The target was lipoate--protein ligase from the Asgard group.

Target sequence: MKTARVRTKKGVIEVELLLSEGKIEQISLTGDFFVYPEDSLEQFENSLIGVPINKEALSEVIAAFYSKQQFLTPGITVEDWVTVIFQAANS

Starting binder sequence: SEEDIQFFIYVLKDKLAKGGQLGALSEAQYREAAELMLEFAENAEDPEKMEEIKEEVIRILRENGVSDEIIESIARYMERFAERILRFRRQ

Computed backbone of the complex, before any changes:
Amino acid sequence: MKTARVRTKKGVIEVELLLSEGKIEQISLTGDFFVYPEDSLEQFENSLIGVPINKEALSEVIAAFYSKQQFLTPGITVEDWVTVIFQAANS
Amino acid sequence: SEEDIQFFIYVLKDKLAKGGQLGALSEAQYREAAELMLEFAENAEDPEKMEEIKEEVIRILRENGVSDEIIESIARYMERFAERILRFRRQ
């Protein structure tokens, strides 16, 4: 498992990442941030499985999750997630 | 911050609305409860203070006729985000 942490405006986000053939096989997202609904973080993790480590692909999937789900993470942006995932992938 | 307070106001309104009790609290009472929820998160490392703050949120809800089911949902939500924050910070 590869890991990275990124400091955002509102706190720290951390990724644990397992890649297979350049795609996300397993991902765990943690940190000292707020999220609502409480079950949406697991759904977010699951939505990233199978996504290639590509900025455009990650941004598209993550932005779509925010727009299609009532996924609220005050002070954390799509770019923050892309950044921390890329950092973990290159760790 | 004001963004965090507005986030917790949204959480409270969403949970009460789903139980048909959106009108149980005034706007001022929603804000008061939301401010306590933020204070609860800021004291994630002080269990006695956390319990005091949680009980005050519960008292506001109960005094205004919010159902026990909704109160439990809000209390569990608070406990879950505090647990995640505390676990992360202990790492």

All structures and binding outcomes described here were computed predictions, and none was measured.

## Variant F88Y

F88Y added a hydroxyl to the binder's Phe88, which lay in helix 4 against target Arg5, Val12, Glu14, Thr30, Gly31 and Asp32. The change seemed to hurt predicted binding, and the starting design remained the parent sequence. Tyrosine formed hydrogen bonds to target Glu14 and Thr30 but left Arg5, Val12 and Asp32, suggesting that the bonds did not repay the lost packing.

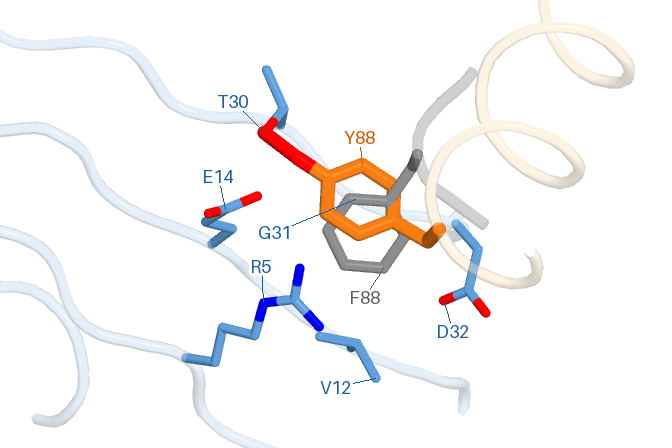
F88Y beside target Arg5, Val12, Glu14 and Thr30, with the old side chain gray, the new one orange and target residues blue. Throughout, dashed lines are the polar contacts of just the one model drawn; some don't hold up in repeat predictions, and the text doesn't count them.

## Variant F8H, R80Y

F8H replaced a helix 1 ring touching target Phe34, and R80Y a helix 4 arginine that touched target Glu38 and paired with Asp39. Against the parent sequence, the computed outcome was a wash, and neither was kept. Histidine still met Phe34, while tyrosine reached target Val35 and bonded to the Glu38 backbone. Losses, including binder Tyr77's hydrogen bond, may have offset these additions.

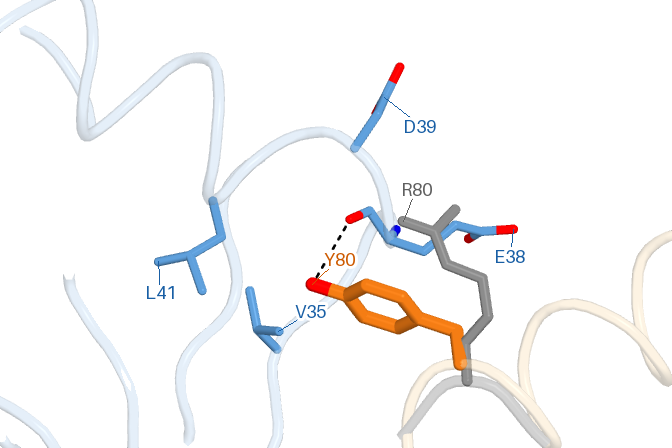
R80Y with target Val35, Glu38, Asp39 and Leu41.

## Variant D4R

D4R reversed the charge of a helix 1 aspartate that formed a salt bridge with target Lys10 and touched Phe34. The binder's modelled hold was essentially unchanged, and aspartate stayed. Arginine kept the Phe34 contact and bonded to the Lys10 backbone, so the salt bridge appeared replaceable.

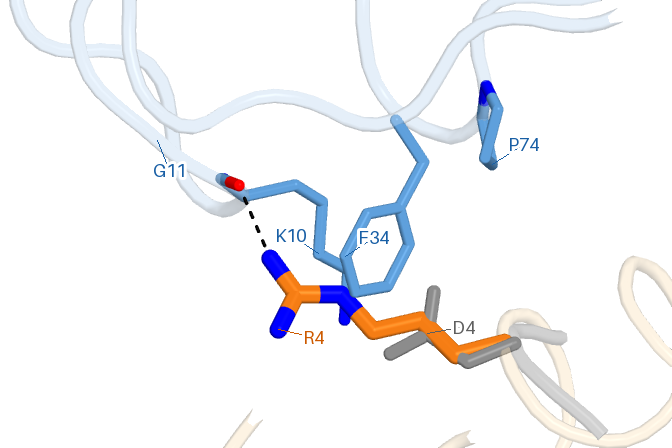
D4R with target Lys10, Gly11, Phe34 and Pro74.

## Variant E3A, F7K

In helix 1, E3A removed a glutamate engaging target Lys10, Pro74 and Gly75, while F7K replaced a ring nestled among target Phe34, Val35, Tyr36, Leu72 and Pro74. Relative to the parent sequence, the pair was predicted to bind worse and was dropped. Alanine made no lasting contact. Lysine retained only Phe34 and Pro74 and brought its positive charge near Lys10, so lost packing and repulsion may both have contributed.

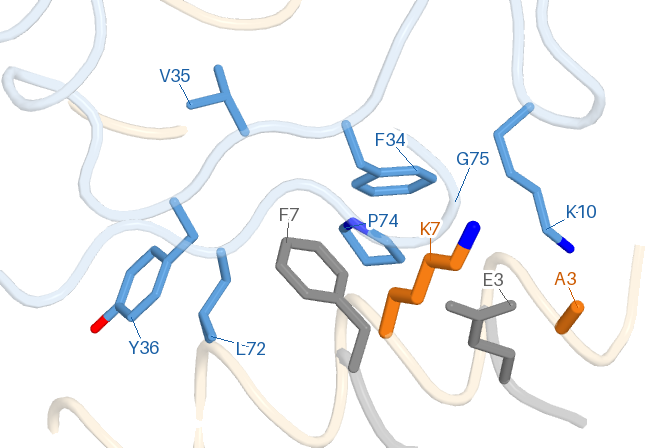
F7K and E3A with target Lys10, Phe34, Tyr36 and Pro74.

## Variant R84V

R84V shortened a helix 4 arginine that donated a hydrogen bond to the backbone of target Phe33. The mutation tended to worsen computed binding and was discarded. Valine only grazed target Gly31, presumably lacking both the reach and the donor group this site called for.

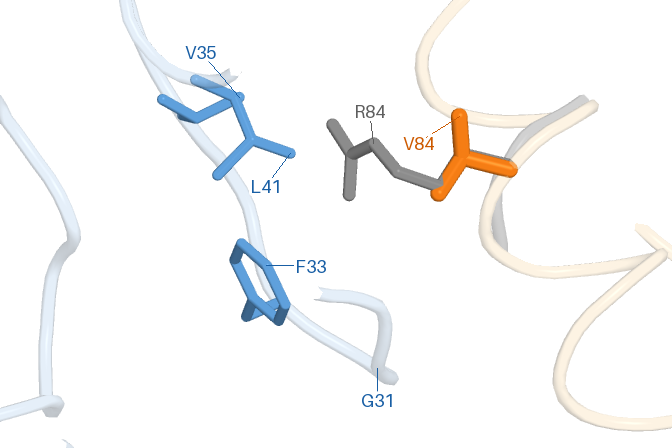
R84V with target Gly31, Phe33, Val35 and Leu41.

## Variant V11Y, R80N

V11Y enlarged a helix 1 valine touching target Tyr36, and R80N removed the arginine beside target Glu38 and Asp39. Together they seemed to hurt predicted binding badly, and neither was retained. Tyrosine still met Tyr36, but asparagine found no stable partner, and binder Ser1 and Glu3 lost their bonds to target Lys10. Either crowding or the missing polar contacts could have been responsible.

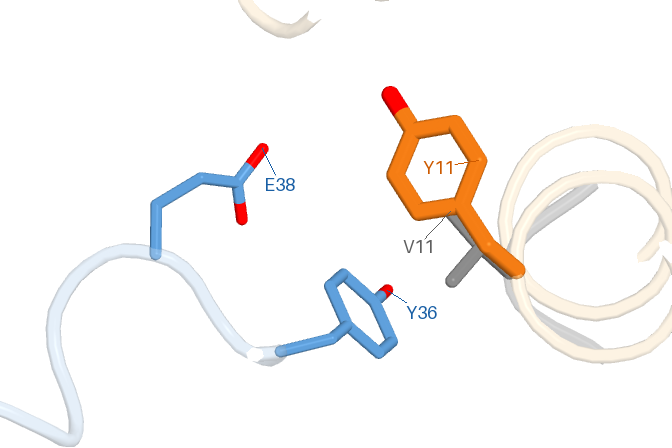
V11Y with target Tyr36 and Glu38.

## Variant Y10F

Y10F removed the hydroxyl from a helix 1 ring resting against target Tyr36 and Leu72. Compared with the parent sequence, the predicted outcome was a gain, and Y10F was carried forward. Phenylalanine touched the same residues, so contacts did not explain the result. Possibly the hydroxyl had been costly to shield from water.

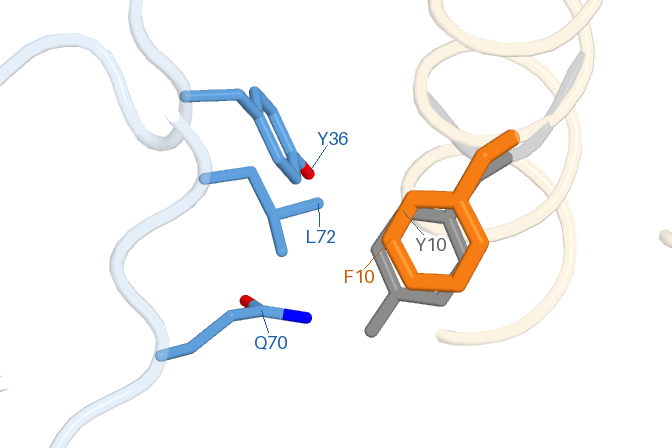
Y10F with target Tyr36, Gln70 and Leu72.

## Variant F7W, R84S

F7W enlarged the ring among target Phe34, Val35, Tyr36, Leu72 and Pro74, while R84S removed an arginine now bonded to the backbones of target Gly31 and Phe33. The binder's modelled hold loosened, and the pair was set aside. Tryptophan kept the ring's partners, but serine merely brushed Gly31, and binder Leu38 and Ala41 left Phe34. Lost hydrogen bonds and added bulk were both plausible causes.

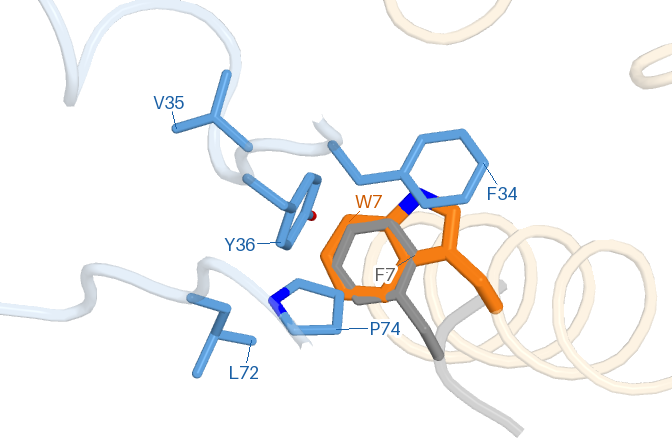
F7W with target Phe34, Val35, Tyr36, Leu72 and Pro74.

## Variant F7L, Y77L

F7L replaced that same ring, and Y77L a helix 4 tyrosine that bonded to the target's Val35 backbone and lay against Tyr36 and Glu38. This variant was expected to bind far worse than the parent sequence and was rejected. Binder Leu7 reached only target Leu72 and Pro74, while binder Leu77 touched target Phe34, Tyr36 and Glu38 without a hydrogen bond. Either loss could have mattered.

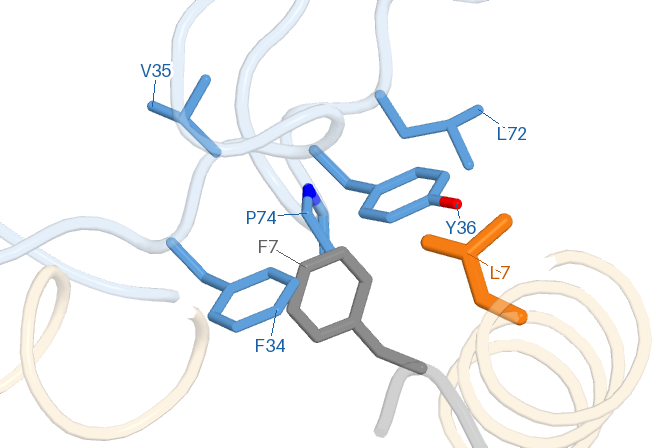
F7L with target Phe34, Val35, Tyr36, Leu72 and Pro74.

## Variant Y77F

Y77F deleted just the hydroxyl that bonded to the backbone of target Val35. The mutation sharply worsened computed binding and was not kept. The ring still lay against target Tyr36 and Glu38, which pointed to the hydrogen bond as the important feature, although binder Lys15 and Arg84 also lost contacts.

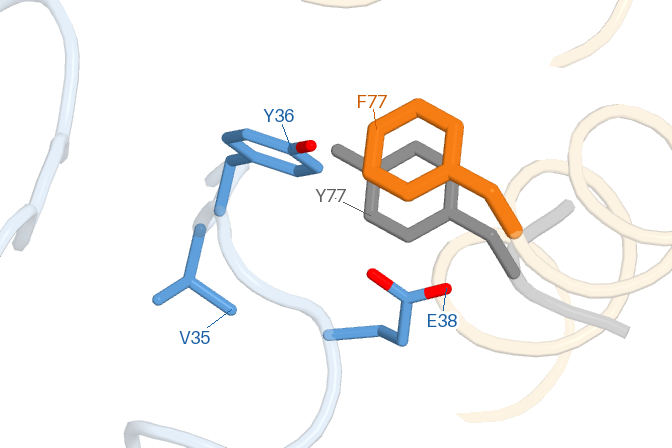
Y77F with target Val35, Tyr36 and Glu38.

## Variant D14E, S73W

D14E lengthened a helix 1 aspartate hydrogen-bonded to target Tyr36, and S73W replaced a helix 4 serine that scarcely reached target Glu38. The changes seemed to hurt predicted binding and were dropped. Both new side chains touched Tyr36, but the hydrogen bond vanished, a possible cause. Target Glu38 also switched its salt bridge from binder Lys15 to Arg84.

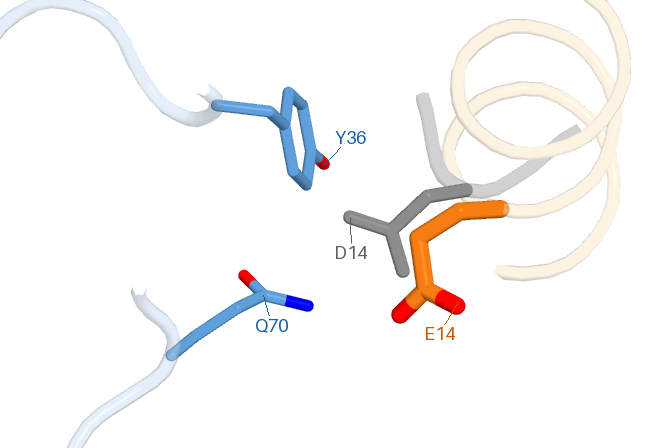
D14E with target Tyr36 and Gln70.

## Variant F88H

F88H altered the ring spanning the target's strands at Arg5, Val12, Glu14 and Thr30 through Asp32. Set against the parent sequence, the computed outcome was a large loss, so phenylalanine stayed. Histidine retained only Val12, Gly31 and Asp32, and was probably too small and polar to cover this surface.

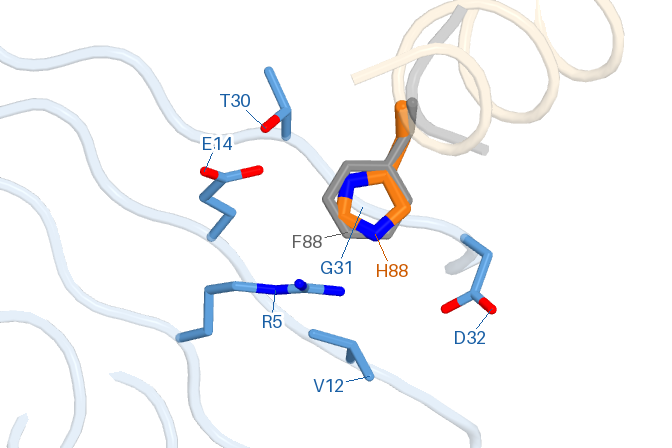
F88H with target Arg5, Val12, Glu14 and Asp32.

## Variant D14E

D14E, now alone, added a methylene to the aspartate bonded to target Tyr36. The binder's predicted hold loosened, and the mutation was discarded. Glutamate again touched Tyr36 without bonding to it, suggesting that the shorter chain positioned its carboxylate better. This mutation was thus unfavorable even without S73W.

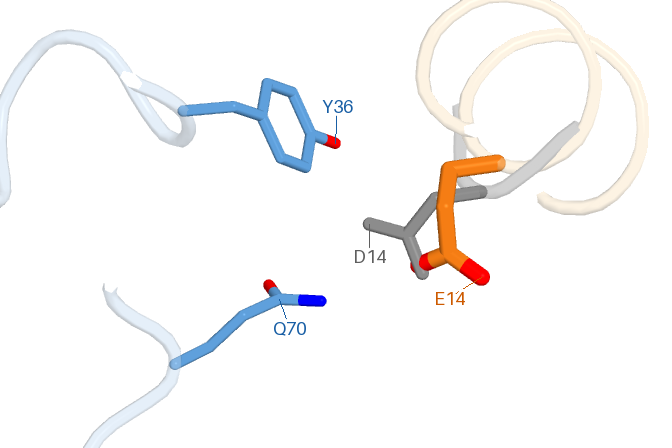
D14E beside target Tyr36 and Gln70.

## Variant D4F, F81M

D4F replaced the aspartate beside target Lys10 and Phe34, and F81M a helix 4 ring that also touched Phe34. Relative to the parent sequence, the variant was predicted to bind better, and both mutations were carried forward. The new phenylalanine gave up the salt bridge but lay against target Lys10, Phe34 and Pro74, while methionine maintained the Phe34 contact. Broader nonpolar burial or methionine's flexibility may have helped, but neither mutation was tested alone.

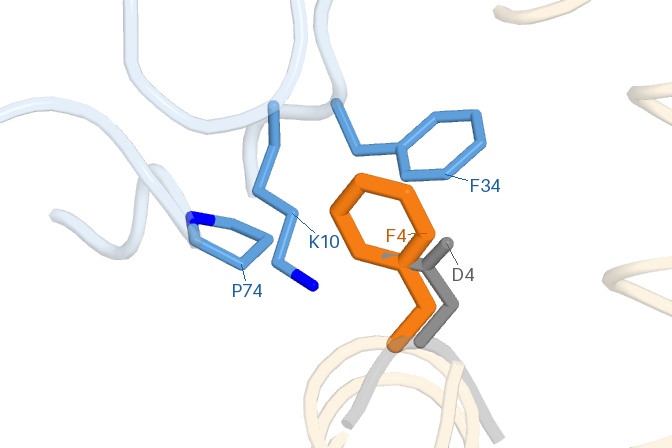
D4F with target Lys10, Phe34 and Pro74.

## Variant E3Y, M81Q

E3Y replaced the glutamate touching target Pro74 and bonded to the Gly75 backbone, while M81Q replaced the methionine against target Phe34. The pair tended to worsen modelled binding and was not adopted. Tyrosine preserved the glutamate's contacts, whereas glutamine left Phe34 to bond with the target's Val35 backbone. Polarity at position 81 may have been costly, though its effect was not isolated.

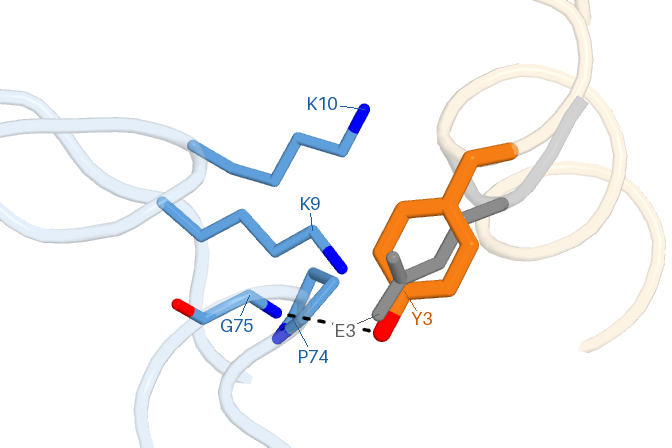
E3Y with target Lys9, Lys10, Pro74 and Gly75.

## Variant Q91Y

Q91Y changed the binder's terminal loop residue, which only skimmed target Arg5 and Glu14. The change seemed to hurt predicted binding, and glutamine was retained. Tyrosine made no persistent contact and binder Arg80 regained its salt bridge to target Asp39, so the contacts offered no clear explanation.

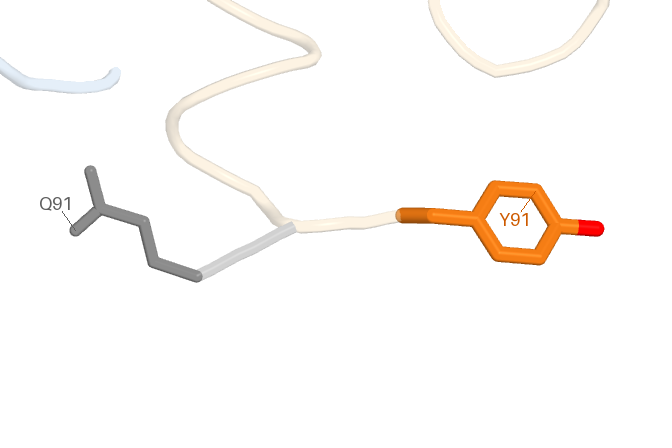
Q91Y, with the old binder laid onto the new pose and no target residue near enough to draw.

## Variant F88R

F88R put a positive charge in place of the ring covering target Arg5, Val12, Glu14 and Thr30 through Asp32. Compared with the parent sequence, the computed outcome was a heavy loss, and the variant was rejected. Arginine touched Val12 and Gly31 and paired with Asp32, but binder Arg89 lost its own bridge there. Reduced coverage and repulsion from target Arg5 were the likely costs.

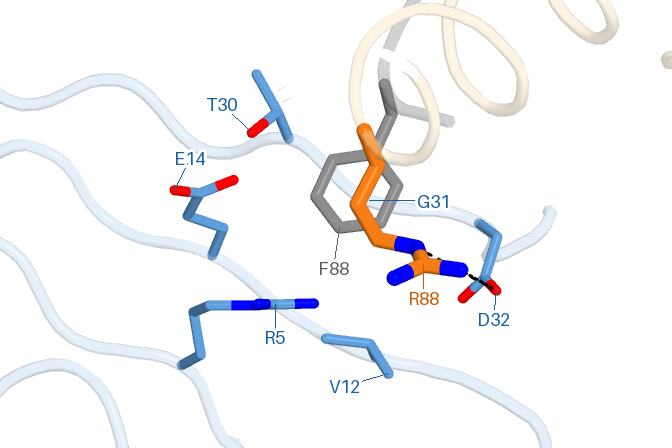
F88R with target Arg5, Val12, Gly31 and Asp32.

## Variant F10I

F10I exchanged the ring against target Tyr36 and Leu72 for a branched aliphatic chain. The binder's modelled hold was about the same, and phenylalanine stayed. Isoleucine only brushed Leu72, while binder Arg84 regained its bond to target Gly31. Ring packing here therefore appeared dispensable.

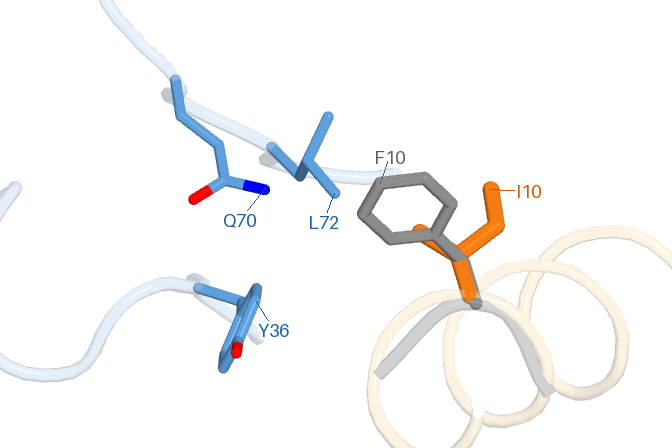
F10I with target Tyr36, Gln70 and Leu72.

## What the predictions favored

The best design combined Y10F, D4F and F81M. Its interface was modelled with confidence, and it was predicted to bind far better than the starting design.

Final binder sequence: SEEFIQFFIFVLKDKLAKGGQLGALSEAQYREAAELMLEFAENAEDPEKMEEIKEEVIRILRENGVSDEIIESIARYMERMAERILRFRRQ

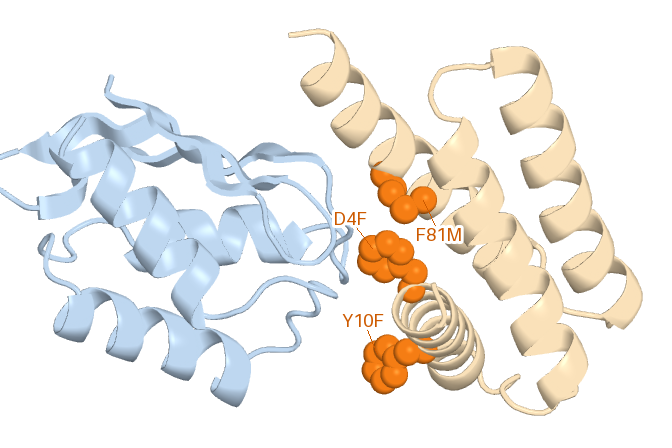
The final complex, with the target pale blue, the binder pale orange and side chains differing from the start as orange spheres.

The predictions favored nonpolar cover around target Phe34, Tyr36, Leu72 and Pro74. Binder Phe7 spanned this patch, supported by Phe8, Val11, Leu38, Ala41, Ile85 and the jointly introduced Phe4 and Met81. Position 10 accepted phenylalanine or isoleucine. On the target's strands, binder Phe88 outperformed tyrosine, histidine and arginine.

They also favored precisely placed hydrogen bonds: binder Tyr77 to the target's Val35 backbone, the long binder Arg84 to the target's Phe33 backbone, and the short binder Asp14 to target Tyr36. The changes to avoid were those that removed or displaced these bonding groups, brought positive charge to binder positions 7 or 88, or traded broad packing for a new polar bond.